# Mutating a nanobody against an Acinetobacter SinR family protein

The target was a SinR family protein from Acinetobacter, possibly a single domain of it.

Target sequence: MANYLISYDLIGDKDYEKLFEAIKSIANGYSRPLKSVWIIGHKGEASDIVNALSRYIDNNDKLFVTLVTKDTSWTKTLKDSTREWLKKYIWL

Starting nanobody, numbered sequentially along the chain: QLQLVESGGGLVQAGGSLRLSCTASGSTFAMGWFRQGPGKEREFVAVIGVRVGVIYYVDSVKGRFTISRDNAKNTLYLQMNSLKSEDTAVYYCAAKDEDDQFYSYWGKGTRVTVSS

Every structure and binding change described here was predicted by a computational model, and none was observed in an experiment.

## Glutamine 101 to tryptophan

Bearing tryptophan in place of glutamine 101, the binder was predicted to bind far less strongly. Gln101 had hydrogen-bonded to the target's Trp85 and the backbone of Gly29 and Tyr30, while resting against Tyr30. The candidate could not be placed reliably, perhaps because the large ring did not fit, so the starting design remained the template.

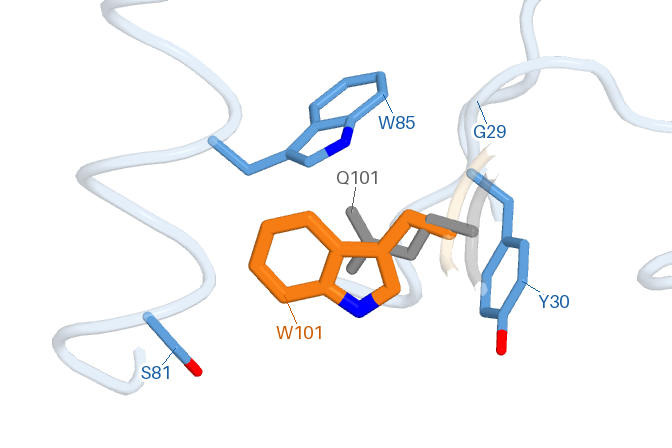
Glutamine 101 (gray) to tryptophan (orange), with target residues Gly29, Tyr30, Ser81 and Trp85 in blue. Dashes in these pictures mark polar contacts in a single prediction; the text follows the consensus of the predictions, so the two can differ.

## Phenylalanine 102 to arginine

Mutating phenylalanine 102 to arginine was roughly neutral for predicted binding. Arginine lay against the target's Asn28, Gly29 and Tyr89 just as phenylalanine had, suggesting that its long side chain could stand in for the ring. The template kept Phe102.

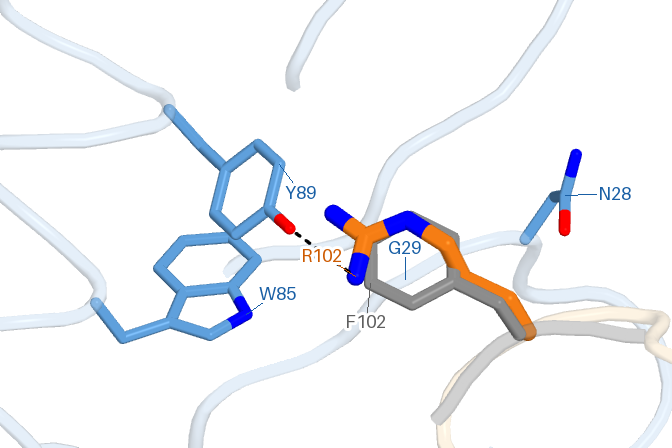
Phenylalanine 102 to arginine, beside the target's Asn28, Gly29, Trp85 and Tyr89.

## Valine 54 to leucine

Our model suggested that valine 54 to leucine enhanced recognition of the target, and this candidate became the template. Leucine kept valine's packing against target residues Ala22, Ile26 and Tyr56, and the backbone hydrogen bond to that tyrosine. A larger hydrophobic side chain may suit this nonpolar patch.

The contacts did not clearly explain the gain, however. Position 54 lost touch with target Ala52, binder Val47 left target Ile26, and hydrogen bonds disappeared between binder Tyr56 and target Lys43 and between binder Gln101 and target Trp85.

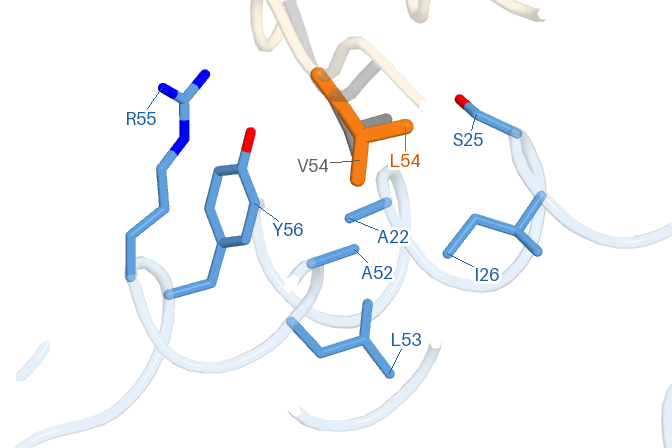
Valine 54 to leucine, among target residues including Ala22, Ile26, Ala52 and Tyr56.

## Tyrosine 56 to arginine

Changing the binder's tyrosine 56 to arginine was a large predicted regression from the template. The tyrosine had hydrogen-bonded to target His42 and packed against His42, Asp48 and Ala52. Although the target's Asp48 offered an opposite charge, no dependable complex emerged and the mutation was dropped. A long, charged side chain may be hard to bury here.

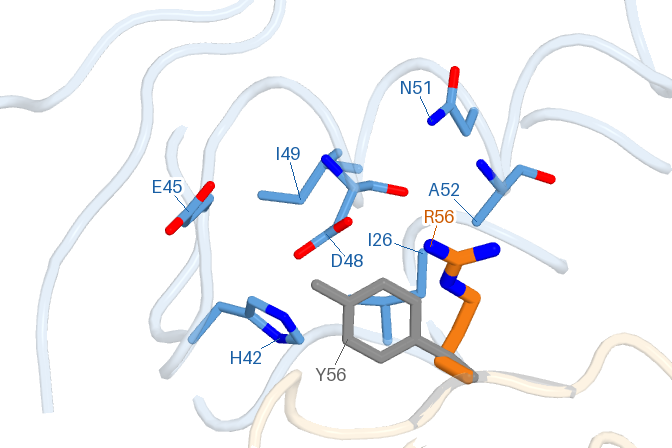
Binder tyrosine 56 to arginine, overlaid on the template's pose near the target's Ile26, His42, Asp48 and Ala52.

## Glutamine 101 to glutamate

With glutamine 101 changed to glutamate, the binder was expected to bind about as strongly as before. The similarly sized glutamate preserved the backbone pairing with target Gly29 and the packing on Tyr30, and traded a hydrogen bond to Tyr30's backbone for one to target Trp85. The exchange apparently evened out, and it was not adopted.

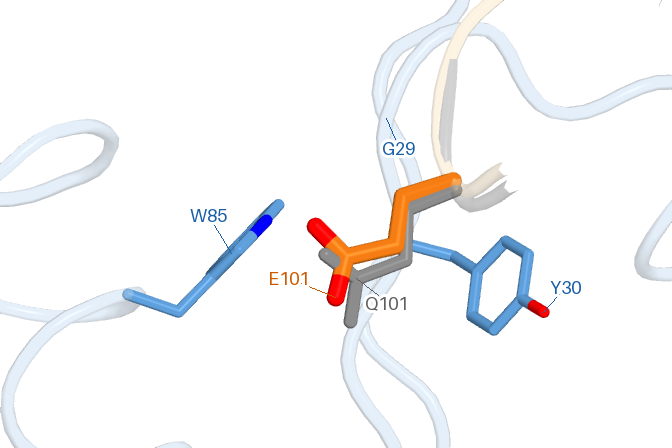
Glutamine 101 to glutamate, with the target's Gly29, Tyr30 and Trp85.

## Glutamate 98 to threonine

Glutamate 98 to threonine was essentially neutral for computed binding. It removed a negative charge near the target's Glu21, but threonine only grazed target Lys24 and Tyr30, and binder Phe29 lost contact with target Ser25. Any relief from repulsion may have been offset, and Glu98 stayed.

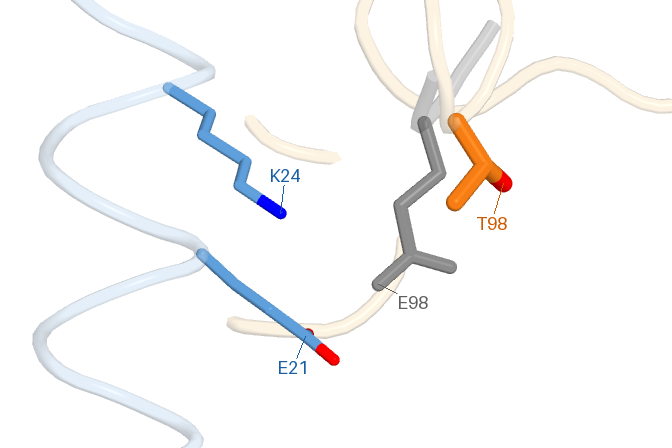
Glutamate 98 to threonine, near the target's Glu21 and Lys24.

## Glycine 49 to arginine

The model indicated that glycine 49 to arginine severely hindered recognition. Glycine had only brushed the target's Ser25, yet with arginine there the binder had no convincing placement. There was probably too little room for so long a side chain, and the template kept its glycine.

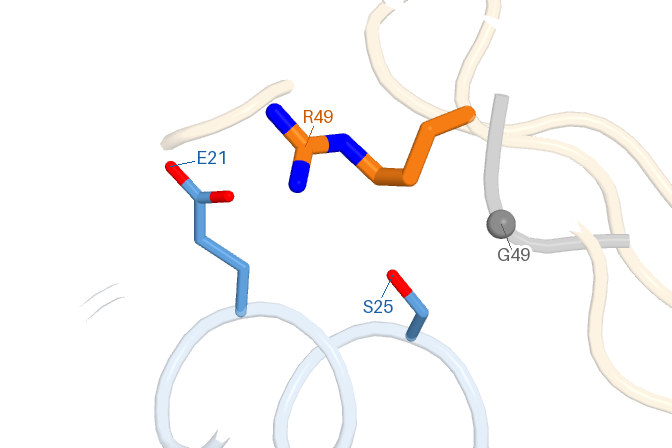
Glycine 49 to arginine, near the target's Glu21 and Ser25.

## Phenylalanine 29 to leucine

The candidate changing phenylalanine 29 to leucine fell behind the template in predicted binding and was set aside. Leucine still met target Glu21 and Lys24 but missed Ser25. Elsewhere, binder Tyr103 lost its packing and backbone hydrogen bond with target Asn28, while binder Tyr56 gained a hydrogen bond to target Asp48. The broad phenyl ring may help seat the neighboring parts of the binder.

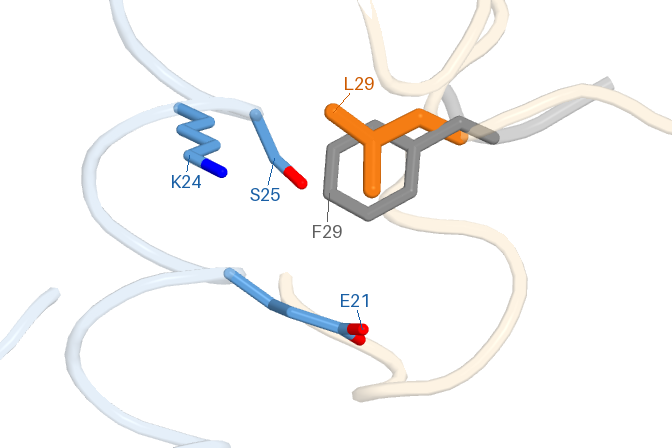
Phenylalanine 29 to leucine, beside the target's Glu21, Lys24 and Ser25.

## Glutamine 101 to proline

Carrying proline instead of glutamine 101, the binder was predicted to bind more strongly, and it became the template. The hydrogen bond to the backbone of target Tyr30 went, but proline packed against both Gly29 and Tyr30 and retained the backbone pairing with Gly29. Binder Glu98 also gained a salt bridge to target Lys24 and a backbone hydrogen bond to Tyr30. Proline restricts backbone motion, so it may have held the loop in a shape that matched this target strand.

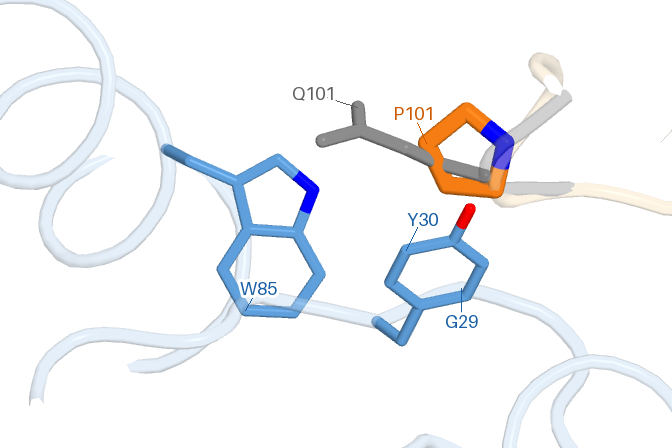
Glutamine 101 to proline, with the target's Gly29, Tyr30 and Trp85.

## Proline 101 to glycine

Proline 101 to glycine was unfavorable for modelled binding, so proline stayed. Glycine kept the backbone bond to target Gly29 but none of the packing. Binder Phe29 also left target Glu21 and Ser25, and binder Glu43 lost its salt bridge to target Lys43. The binder's Leu54 and Lys96 picked up contacts with Ser25, while its Arg51 approached the like-charged target Lys24. These scattered changes suggested that a looser loop had let the interface shift.

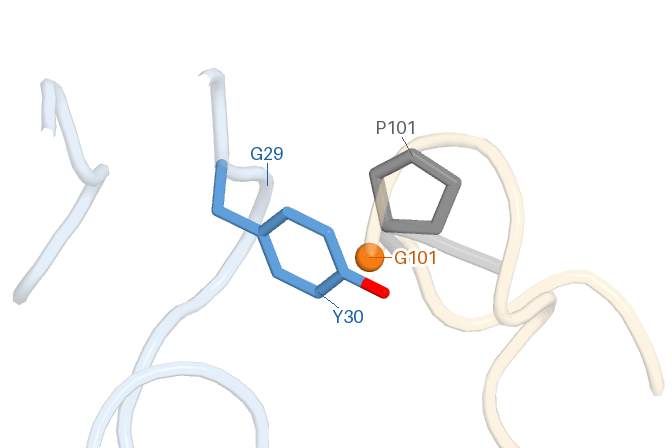
Proline 101 to glycine, beside the target's Gly29 and Tyr30.

## Tyrosine 56 to leucine

According to the model, mutating the binder's tyrosine 56 to leucine enhanced recognition, and the mutation joined the template. Leucine kept the packing on target Ile26 and Asp48 while giving up Ala52 and His42, including the hydrogen bond to the histidine. Binder Phe44 now met His42, binder Glu41 replaced Glu43 in the salt bridge to target Lys43, and binder Phe29 lost target Ser25. A smaller, uncharged side chain may have let the nanobody's framework settle against this target loop.

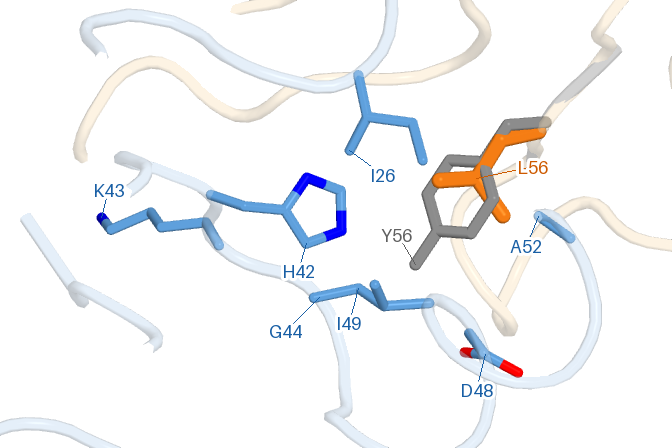
Binder tyrosine 56 to leucine, among target residues including Ile26, His42, Lys43 and Asp48.

## Aspartate 100 to leucine

Aspartate 100 to leucine marked a step back from the template in predicted binding and was discarded. Both residues made only glancing contact with target Tyr30, so the contacts did not explain the loss. Exposing a hydrophobic side chain to water was one possible cost.

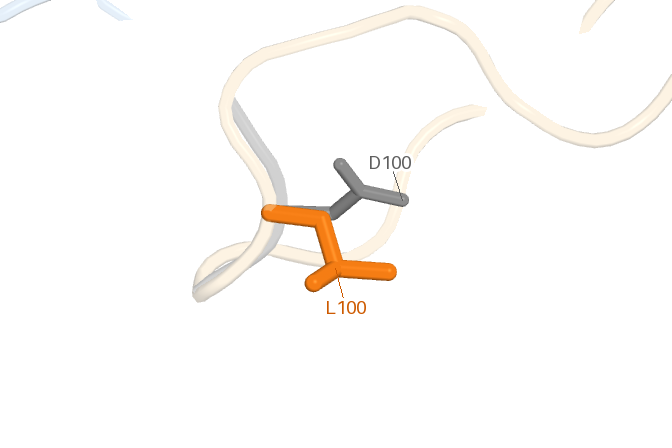
Aspartate 100 to leucine, with no target residue near enough to be drawn.

## Aspartate 99 to glutamate

With aspartate 99 mutated to glutamate, the binder's computed binding strength was about unchanged. The charge was conserved, and the longer side chain still only skimmed target Tyr30. Binder Phe29 regained target Ser25 without evident benefit, and Asp99 was retained.

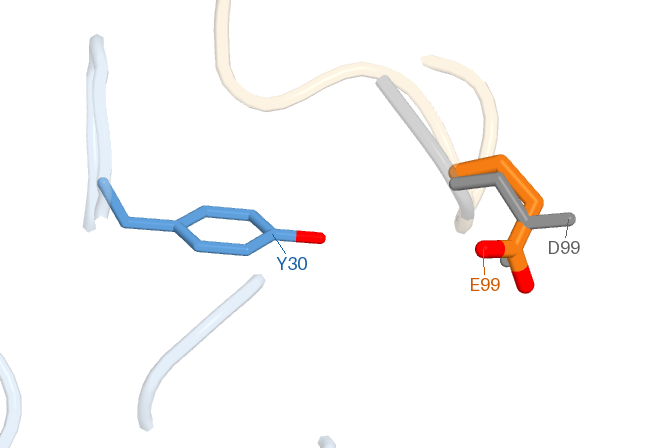
Aspartate 99 to glutamate, near the target's Tyr30.

## Glycine 49 to serine

Glycine 49 to serine was close to neutral for predicted binding and was not carried forward. Like glycine, serine scarcely reached target Ser25, although binder Phe29 recovered its contact there. Set beside the arginine result, this suggested that position 49 had room for a small side chain.

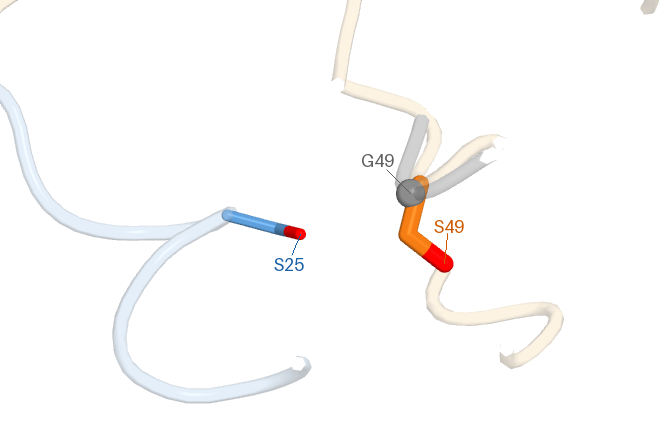
Glycine 49 to serine, near the target's Ser25.

## Proline 101 to histidine

Our model suggested that proline 101 to histidine hindered recognition, and the template kept proline. Histidine maintained the backbone pairing with target Gly29 and the packing on Tyr30, and added a hydrogen bond to Tyr30's backbone. However, it no longer packed against Gly29, and binder Glu98 lost its links to target Lys24 and Tyr30. This fitted the idea that proline helped by organizing the surrounding loop.

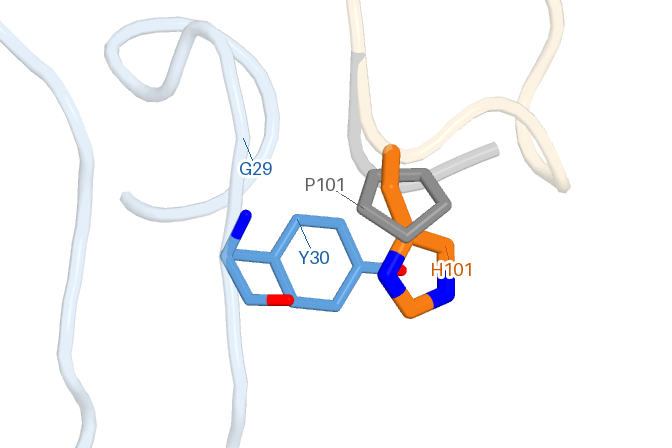
Proline 101 to histidine, beside the target's Gly29 and Tyr30.

## Leucine 54 to isoleucine

Leucine 54 to isoleucine came out about level with the template in predicted binding. Both isomers nestled against target Ala22, Ile26, Ala52 and Tyr56 and made the backbone hydrogen bond to that tyrosine. Binder Phe29 and Val47 gained contacts with target Ser25 and Ile26, respectively. Hydrophobic size seemed to matter more than branching, and Leu54 stayed.

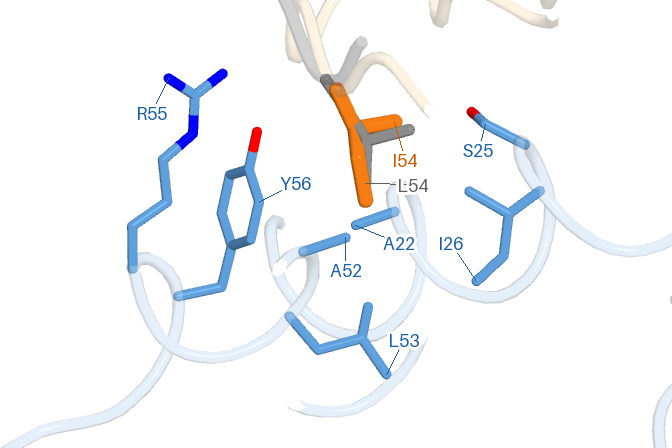
Leucine 54 to isoleucine, among target residues including Ala22, Ile26, Ala52 and Tyr56.

## Tyrosine 103 to histidine

Bearing histidine in place of tyrosine 103, the binder was predicted to bind much less strongly. Tyrosine had hydrogen-bonded to the backbone of target Ser25, and held target Asn28 through packing and a backbone hydrogen bond. The candidate gave no trustworthy bound arrangement and was rejected. The shorter histidine may have been unable to span those sites.

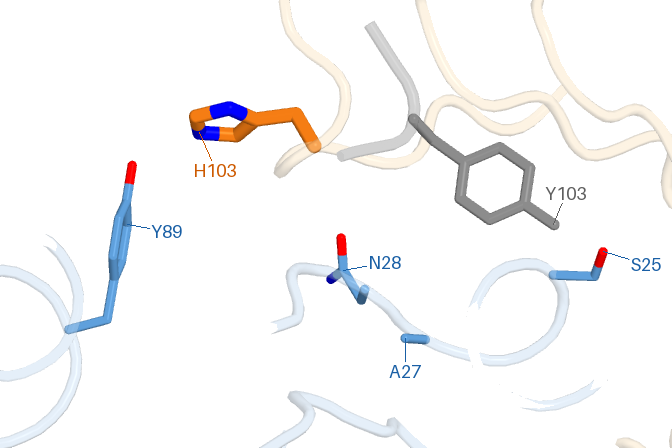
Tyrosine 103 to histidine, with the target's Ser25, Ala27, Asn28 and Tyr89.

## The resulting design

The best design combined valine 54 to leucine, tyrosine 56 to leucine and glutamine 101 to proline. Its predicted binding was far better than that of the starting nanobody, though confidence in the modelled interface was only moderate.

Final sequence: QLQLVESGGGLVQAGGSLRLSCTASGSTFAMGWFRQGPGKEREFVAVIGVRVGLILYVDSVKGRFTISRDNAKNTLYLQMNSLKSEDTAVYYCAAKDEDDPFYSYWGKGTRVTVSS

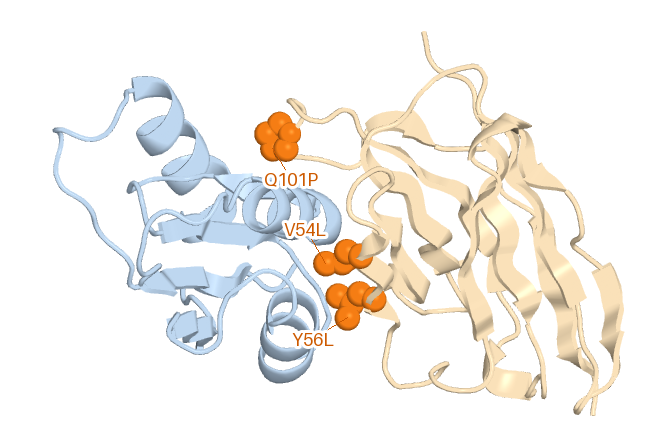
The whole final complex, with the target in pale blue, the binder in pale orange and the mutated side chains Leu54, Leu56 and Pro101 as orange spheres.

## What this target wants from a binder

Against the target's helices, the predictions favored medium-sized hydrophobic side chains. Leucine or isoleucine at binder position 54 covered the patch formed by target Ala22, Ile26, Ala52 and Tyr56, and leucine at binder position 56 sat against target Ile26 and Asp48.

Along the target strand from Asn28 to Tyr30, they favored proline at binder position 101, which combined backbone pairing with close packing. The binder's aromatic Phe29 and Tyr103 were worth keeping, whereas position 102 accepted either phenylalanine or arginine.

Salt bridges completed the modelled interface, joining binder Glu41, Arg51, Lys62 and Glu98 to target Lys43, Glu21, Asp48 and Lys24, respectively. Their individual value was not established.

The predictions argued against arginine at binder positions 49 and 56, tryptophan, glycine or histidine at 101, leucine at 29 and 100, and histidine at 103. Positions 49 and 100 hardly contacted the target, so even a residue that looks idle may not be free to change.